# Fitting a nanobody to a bacterial deaminase

The site on this bacterial 2-iminobutanoate/2-iminopropanoate deaminase poses a mixed chemical problem. Its helices carry charged and aromatic side chains, while neighboring loops place small nonpolar residues beside acidic ones. A binder must cover the nonpolar surface without stranding polar groups.

Target: MTSPQRVTHDPDWYEPYRISLAIKANGLIFVSGQAGIDERGRTVAPDFETQAHRAFQNVRTVLGGSLADVVKVTIMVTDMSHLDRIVELRSEYFAPPYPADTLVQVAGLAQPDWLIEIDAIAVDPHFGGASV

Starting nanobody: QVQLQESGGGLVQAGGSLRLSCAASGSTDDIVAMGWYRQAPGKQREFVAISVDDYTSYAGSVKGRFTISRDNAKNTVYLQMNSLEPEDTAVYYCNVNIGEDSYWGQGTQVTVSA

Modelled complex:
Amino acid sequence: MTSPQRVTHDPDWYEPYRISLAIKANGLIFVSGQAGIDERGRTVAPDFETQAHRAFQNVRTVLGGSLADVVKVTIMVTDMSHLDRIVELRSEYFAPPYPADTLVQVAGLAQPDWLIEIDAIAVDPHFGGASV
Amino acid sequence: QVQLQESGGGLVQAGGSLRLSCAASGSTDDIVAMGWYRQAPGKQREFVAISVDDYTSYAGSVKGRFTISRDNAKNTVYLQMNSLEPEDTAVYYCNVNIGEDSYWGQGTQVTVSA
Repeated sequence: MTSPQRVTHDPDWYEPYRISLAIKANGLIFVSGQAGIDERGRTVAPDFETQAHRAFQNVRTVLGGSLADVVKVTIMVTDMSHLDRIVELRSEYFAPPYPADTLVQVAGLAQPDWLIEIDAIAVDPHFGGASV
Repeated sequence: QVQLQESGGGLVQAGGSLRLSCAASGSTDDIVAMGWYRQAPGKQREFVAISVDDYTSYAGSVKGRFTISRDNAKNTVYLQMNSLEPEDTAVYYCNVNIGEDSYWGQGTQVTVSA
């Protein structure tokens, strides 16, 4: 059993808030919920489409540029009227077999202008690669 | 102070084509995204297409029929609408994101007759 390892990125938009962008542990990568924010933590735009795309892209960035190893996502939105678009967005960012998923409407997120937040669990593709 | 000038709407028969355009003027440094939304009578405004610097995305109902493009020198976004169906009838709104601000056009009517 190895100690949990923090995933790093420069800049780290969550470090000032005492959150790791992600943690690797026991062959899995746990990605903190990502919002539609830039690398300074500022909301990129007021609309759902731009925030949603950026939130997916932030998960991809934290995972090193690929979503292929994602096995579970939780998608939190403030307005479920976007349900049909979220279904389409899953096919833009993931491929079959799609990750397991929870989608919920919440009363609000950590910032009042956030419309969507996405966390993820991925398999670490480099786990257990040592030769016998 | 941003102004949006939309054009290209009108009446067309099913199967026909239209091209919408939207030119942004004024304080247009740092355009993040340009896109199109639409609102049919009695429905909520819905996403159609968006162009960001490194990607485009489409609503499933228009994918393969509509094409978004930008002319960054003119700060203008276009929507080429082919194979139009009566279900495409709506007011189409241009949306432009500049920095943290979002701007909307007045809308242009598209009507597709059977």

All structures and binding effects here are computed, and only experiments could confirm them. Numbering is sequential along each chain. Each trial changes the working design, the best nanobody so far, and is compared with it. Changed residues are always the binder's, and the residues they touch are the target's.

## CDR3, CDR1 and the target's loops

Problem: Binder Asn97 packs against Ala45 and hydrogen-bonds to Asp47 and Thr50, while Glu100 grazes Arg42 and Pro46. Is N97H/E100W expected to bind worse?

Solution: Yes, far worse, and no reliable pose emerges. Histidine may disrupt asparagine's hydrogen bonds, or tryptophan may be too bulky.

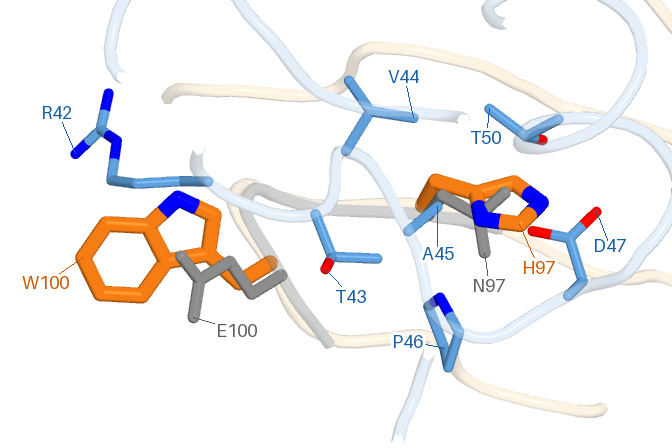
N97H/E100W on the earlier pose near target Arg42 through Asp47 and Thr50, with old side chains gray, new ones orange and target residues blue. Only one of the repeated predictions is pictured each time, with dashes for its possible hydrogen bonds; only those that persist from model to model count as bonds in the text.

Problem: In CDR1, Ala33 lightly touches target Thr50, and Glu100 still skirts Arg42 and Pro46. What happens with A33S/E100Q?

Solution: Predicted binding weakens. The pose is uncertain, so contacts cannot show which change is responsible.

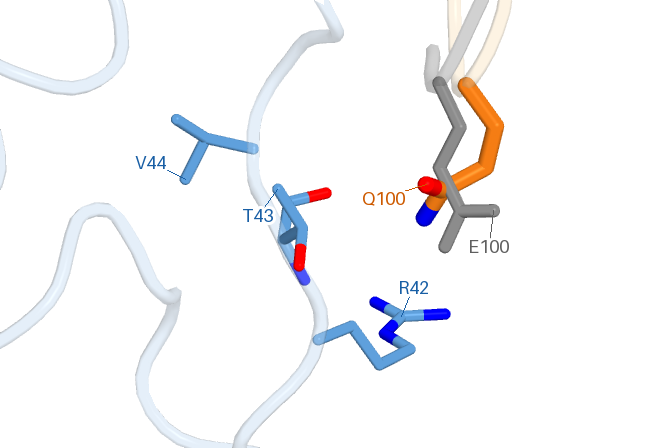
E100Q on the earlier pose, beside target Arg42, Thr43 and Val44.

Problem: In CDR3, Asn95 brushes target Asp47, and Glu100 has only its faint contacts. Is predicted binding worse or better with N95Q/E100M?

Solution: Better, and both changes enter the working design. Gln95 still only brushes Asp47, but Met100 packs against Thr43, Ala45, Pro46 and Asp113. Binder Ile50 gains packing on Glu49, while Ser102 loosens from Pro46. Flexible, nonpolar methionine plausibly suits these loops better than a carboxylate, though its contribution is not isolated.

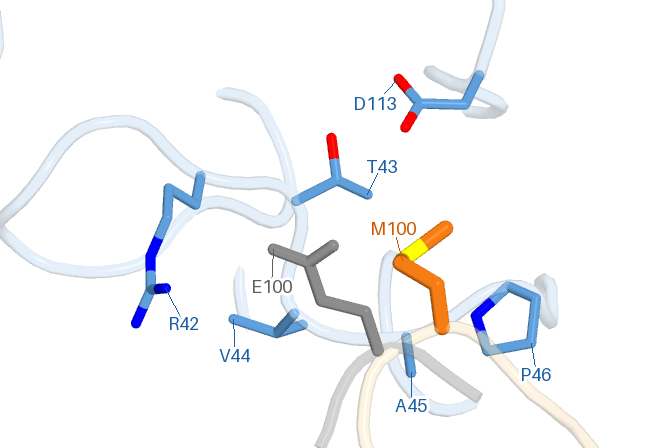
E100M among target Arg42 through Pro46 and Asp113.

## CDR2 and CDR3 across helices and loops

Problem: In CDR2, Tyr55 rests against target His53 and Gln57, and Tyr58 grazes Arg85. Could Y55R/Y58K be favorable?

Solution: No, it is predicted to be strongly unfavorable, with no dependable pose. Losing ring packing or adding positive charge near Arg85 could be the cause.

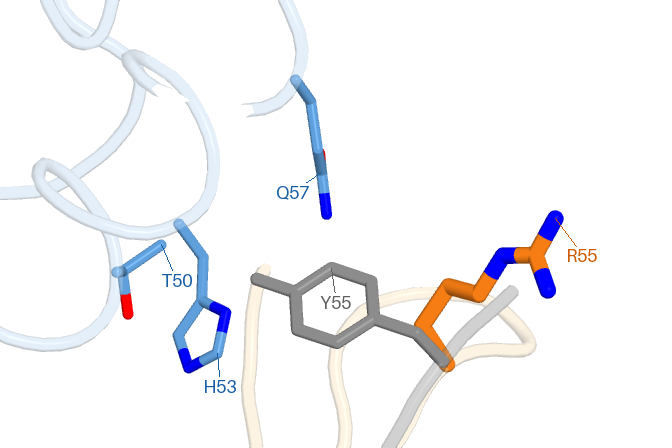
Y55R on the earlier pose, near target Thr50, His53 and Gln57.

Problem: Binder Ser102 now just reaches target Pro46. What is the likely effect of S102F?

Solution: Likely a large loss in binding, and the complex cannot be modelled with confidence. Aromatic rings often pack well on proline, but this one may lack room.

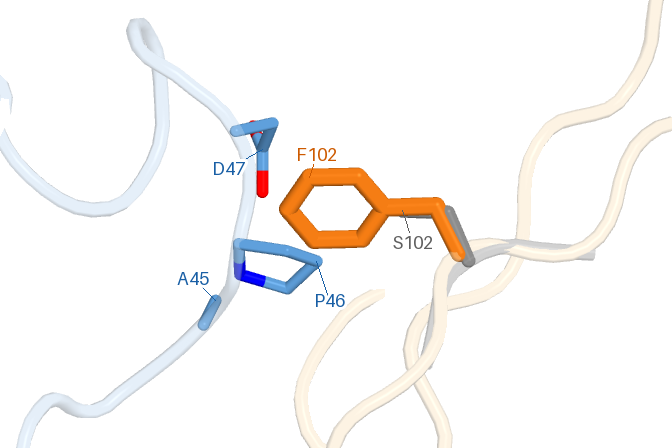
S102F on the earlier pose, near target Ala45, Pro46 and Asp47.

Problem: Gly99 skims target Val44, Ala45 and Pro46, beside the well-packed Met100. Is G99Y/M100F expected to bind worse?

Solution: Yes, worse. Tyr99 packs against Asp38, Arg42, Thr43 and Val44, but Phe100 only grazes Pro46, and binder Ile50 loses its packing on Glu49. The new contacts apparently do not repay those lost.

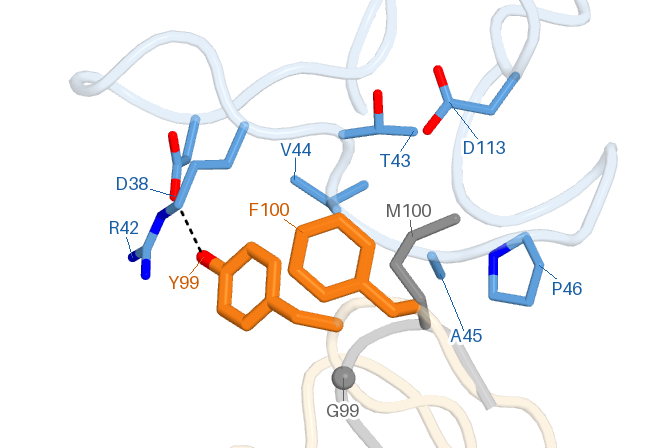
G99Y/M100F with target Asp38, Arg42 through Pro46 and Asp113.

Problem: Tyr55 lies against the target's helical His53 and Gln57. What happens with Y55R alone?

Solution: Predicted binding gets much weaker, again without a trustworthy pose. This change suffices without Y58K, suggesting that a flexible cation cannot replace the ring despite the acidic residues in these helices.

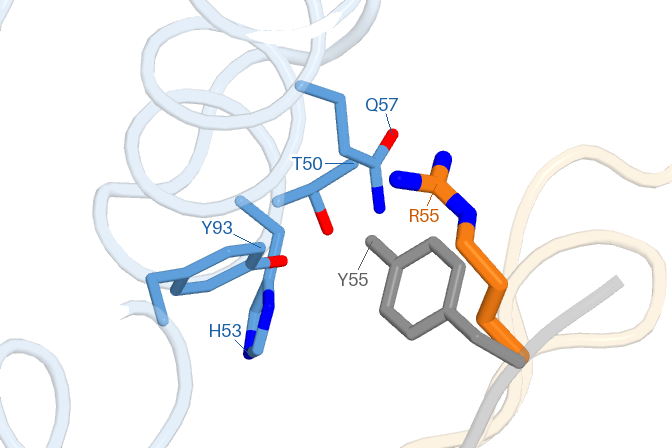
Y55R on the earlier pose, with target Thr50, His53, Gln57 and Tyr93.

Problem: Binder Ser57 hydrogen-bonds to target His53, Arg85 and Glu92. Is predicted binding worse or better with S57G?

Solution: Far worse, with the pose left uncertain. Glycine removes the hydroxyl, which can both donate and accept hydrogen bonds and probably ties these partners together.

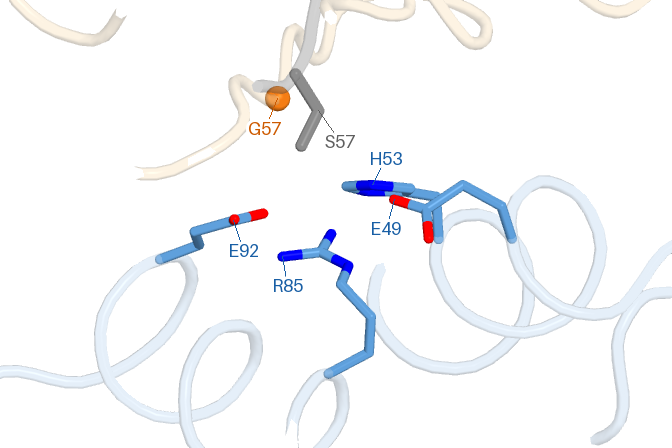
S57G near target Glu49, His53, Arg85 and Glu92.

## Around target Thr50, His53 and Pro46

Problem: Ala33 makes slight contact with target Thr50, as Ser102 does with Pro46. Would A33S/S102Q be favorable?

Solution: Yes, the prediction is favorable, and both changes are kept. Ser33 packs against Thr50 and hydrogen-bonds to it, while Gln102 brushes Pro46 and Asp47. Binder Tyr55 gains a hydrogen bond to Glu92 and packing on Tyr93, although Ile50 eases off Glu49. The added hydroxyl plausibly helps, but A33S lost ground alongside E100Q, so its value may depend on context.

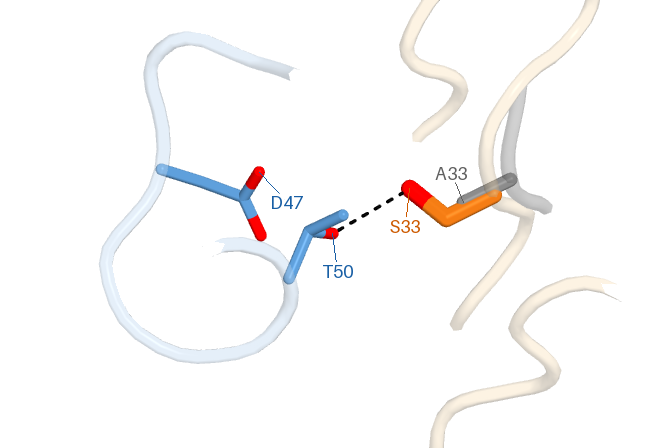
A33S beside target Asp47 and Thr50.

Problem: Ala59 grazes target Arg85 and Glu88, while Met100 lies against Thr43, Ala45, Pro46 and Asp113. What is the likely effect of A59V/M100F?

Solution: Likely a large loss in binding. Val59 adds no contact, and Phe100 packs only on Thr43. A rigid ring may follow this surface poorly, though valine could share the blame.

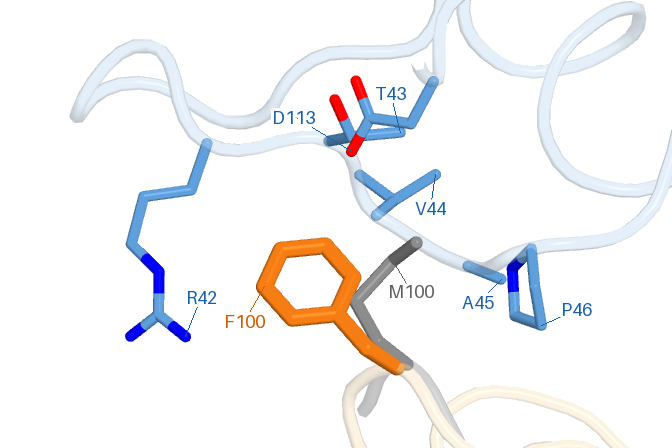
M100F with target Arg42 through Pro46 and Asp113.

Problem: Val32 packs on target Val44, while Tyr55 contacts His53 and Tyr93 and hydrogen-bonds to Glu92. Is V32D/Y55T expected to bind worse?

Solution: Yes, far worse, and no convincing pose is found. Aspartate would set a charge against a nonpolar partner, and threonine lacks tyrosine's ring and reach. Either could matter.

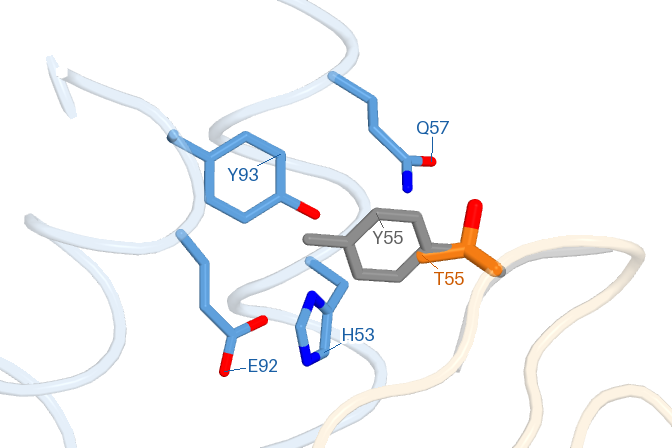
Y55T on the earlier pose, near target His53, Gln57, Glu92 and Tyr93.

Problem: Binder Ile50 lightly touches Asp47, Glu49, Thr50 and His53, and Met100 retains its packing on the loops. What happens with I50V/M100I?

Solution: Predicted binding falls sharply. Val50 packs on Glu49, but Ile100 merely skims Thr43, Ala45 and Pro46. Shorter, branched isoleucine may lack methionine's reach, though this trial cannot separate the changes.

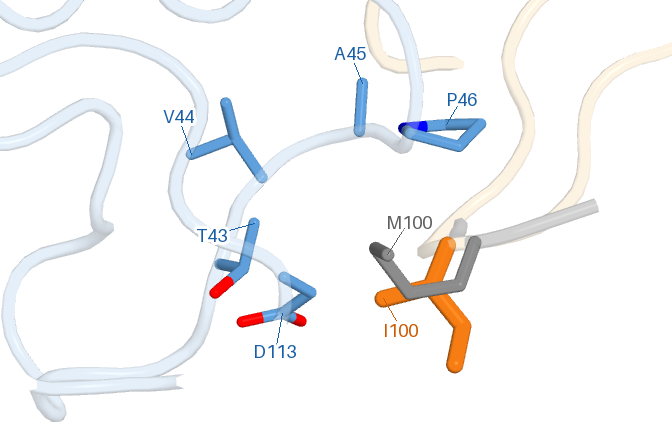
M100I with target Thr43 through Pro46 and Asp113.

## The margins of the interface

Problem: Binder Tyr58 now hydrogen-bonds to target Arg85 through its backbone. Is predicted binding worse or better with Y58F?

Solution: Neither; it is about the same, and tyrosine stays. Phe58 keeps the backbone bond, so the hydroxyl seems dispensable.

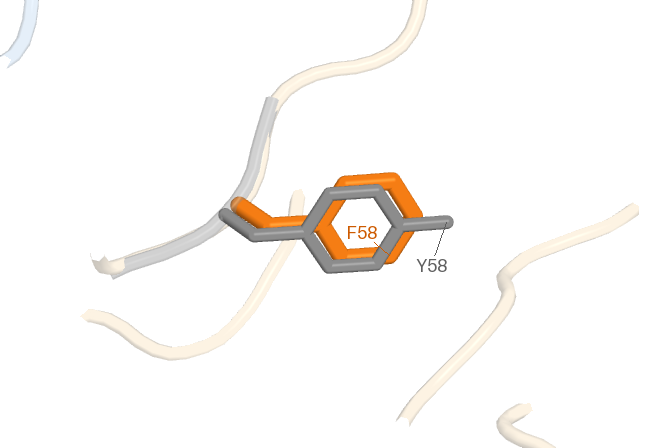
Y58F, with no target residue close enough to draw.

Problem: Binder Thr56 has only a glancing contact with target Glu92. Would T56S be favorable?

Solution: It is predicted to be roughly neutral and is not kept. Ser56 has no steady target contact, while binder Ile50 regains packing on Glu49. Threonine's methyl group appears to add little.

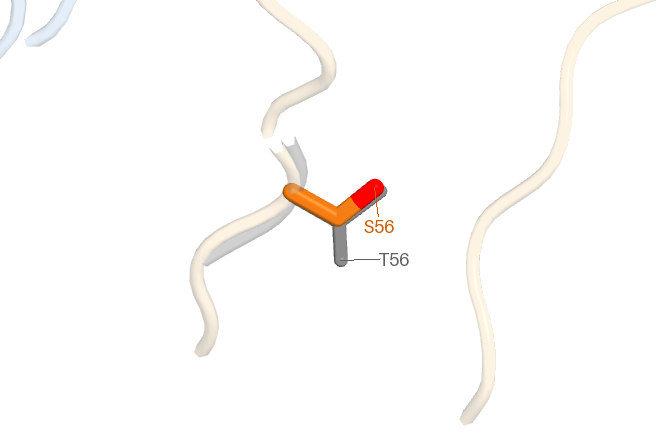
T56S, with no target residue within drawing range.

Problem: Ser33 packs and hydrogen-bonds with target Thr50, and Gly99 skims Val44, Ala45 and Pro46. What is the likely effect of S33G/G99W?

Solution: Likely a large loss in binding. Gly33 loses steady contact, Trp99 adds no packing, and binder Tyr55 loses its hold on Glu92 and Tyr93. Those contacts arrived with Ser33, hinting that it helps seat the binder, although tryptophan may also interfere.

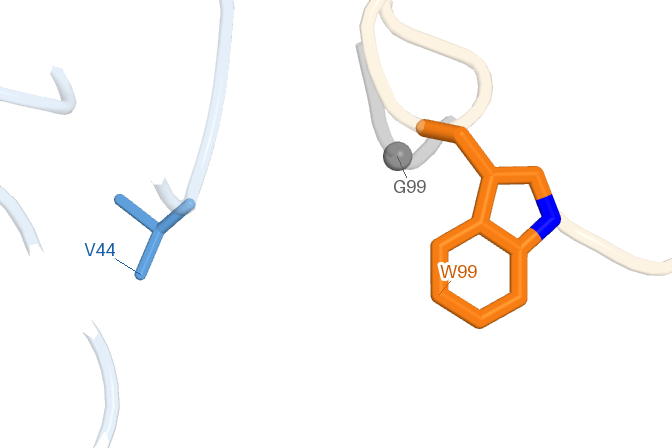
G99W beside target Val44.

Problem: Thr56 still just reaches target Glu92. Is T56L expected to bind worse?

Solution: No, better, and it joins the working design. Leu56 has no steady target contact, but binder Val52 gains packing on His53. Leucine may help indirectly by shaping CDR2; its own contacts do not explain the gain.

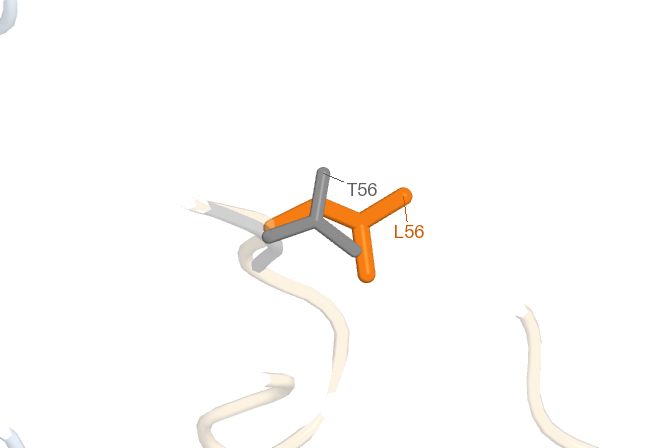
T56L, with no target residue near enough to show.

## The whole interface

The best design carries A33S/T56L/N95Q/E100M/S102Q. It has a confidently modelled interface and is predicted to bind far better than the starting nanobody.

Final nanobody: QVQLQESGGGLVQAGGSLRLSCAASGSTDDIVSMGWYRQAPGKQREFVAISVDDYLSYAGSVKGRFTISRDNAKNTVYLQMNSLEPEDTAVYYCQVNIGMDQYWGQGTQVTVSA

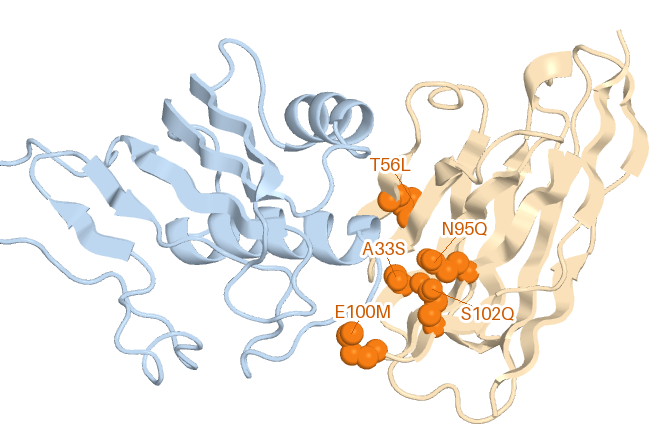
The final complex, with the target pale blue, the binder pale orange and side chains that differ from the start as orange spheres.

Against the target's helices, the predictions favor binder Tyr55, with its ring on His53 and Tyr93 and a hydrogen bond to Glu92. They also favor small hydroxyl side chains: Ser57 for His53, Arg85 and Glu92, and probably Ser33 for Thr50. Binder Phe47 and Val52 add packing, the backbones of Tyr58 and Gly60 bond to Arg85 and Glu88, and Leu56 seems to help indirectly.

Against the loops, they favor flexible, nonpolar Met100 across Thr43, Ala45, Pro46 and Asp113, with binder Asn97 bonding to Asp47 and polar Gln102 resting on Pro46.

They argue against arginine at binder position 55, glycine at 57 and phenylalanine at 102. Aromatic residues at 99 or 100 and isoleucine at 100 also look unpromising, though each was tried only alongside another change.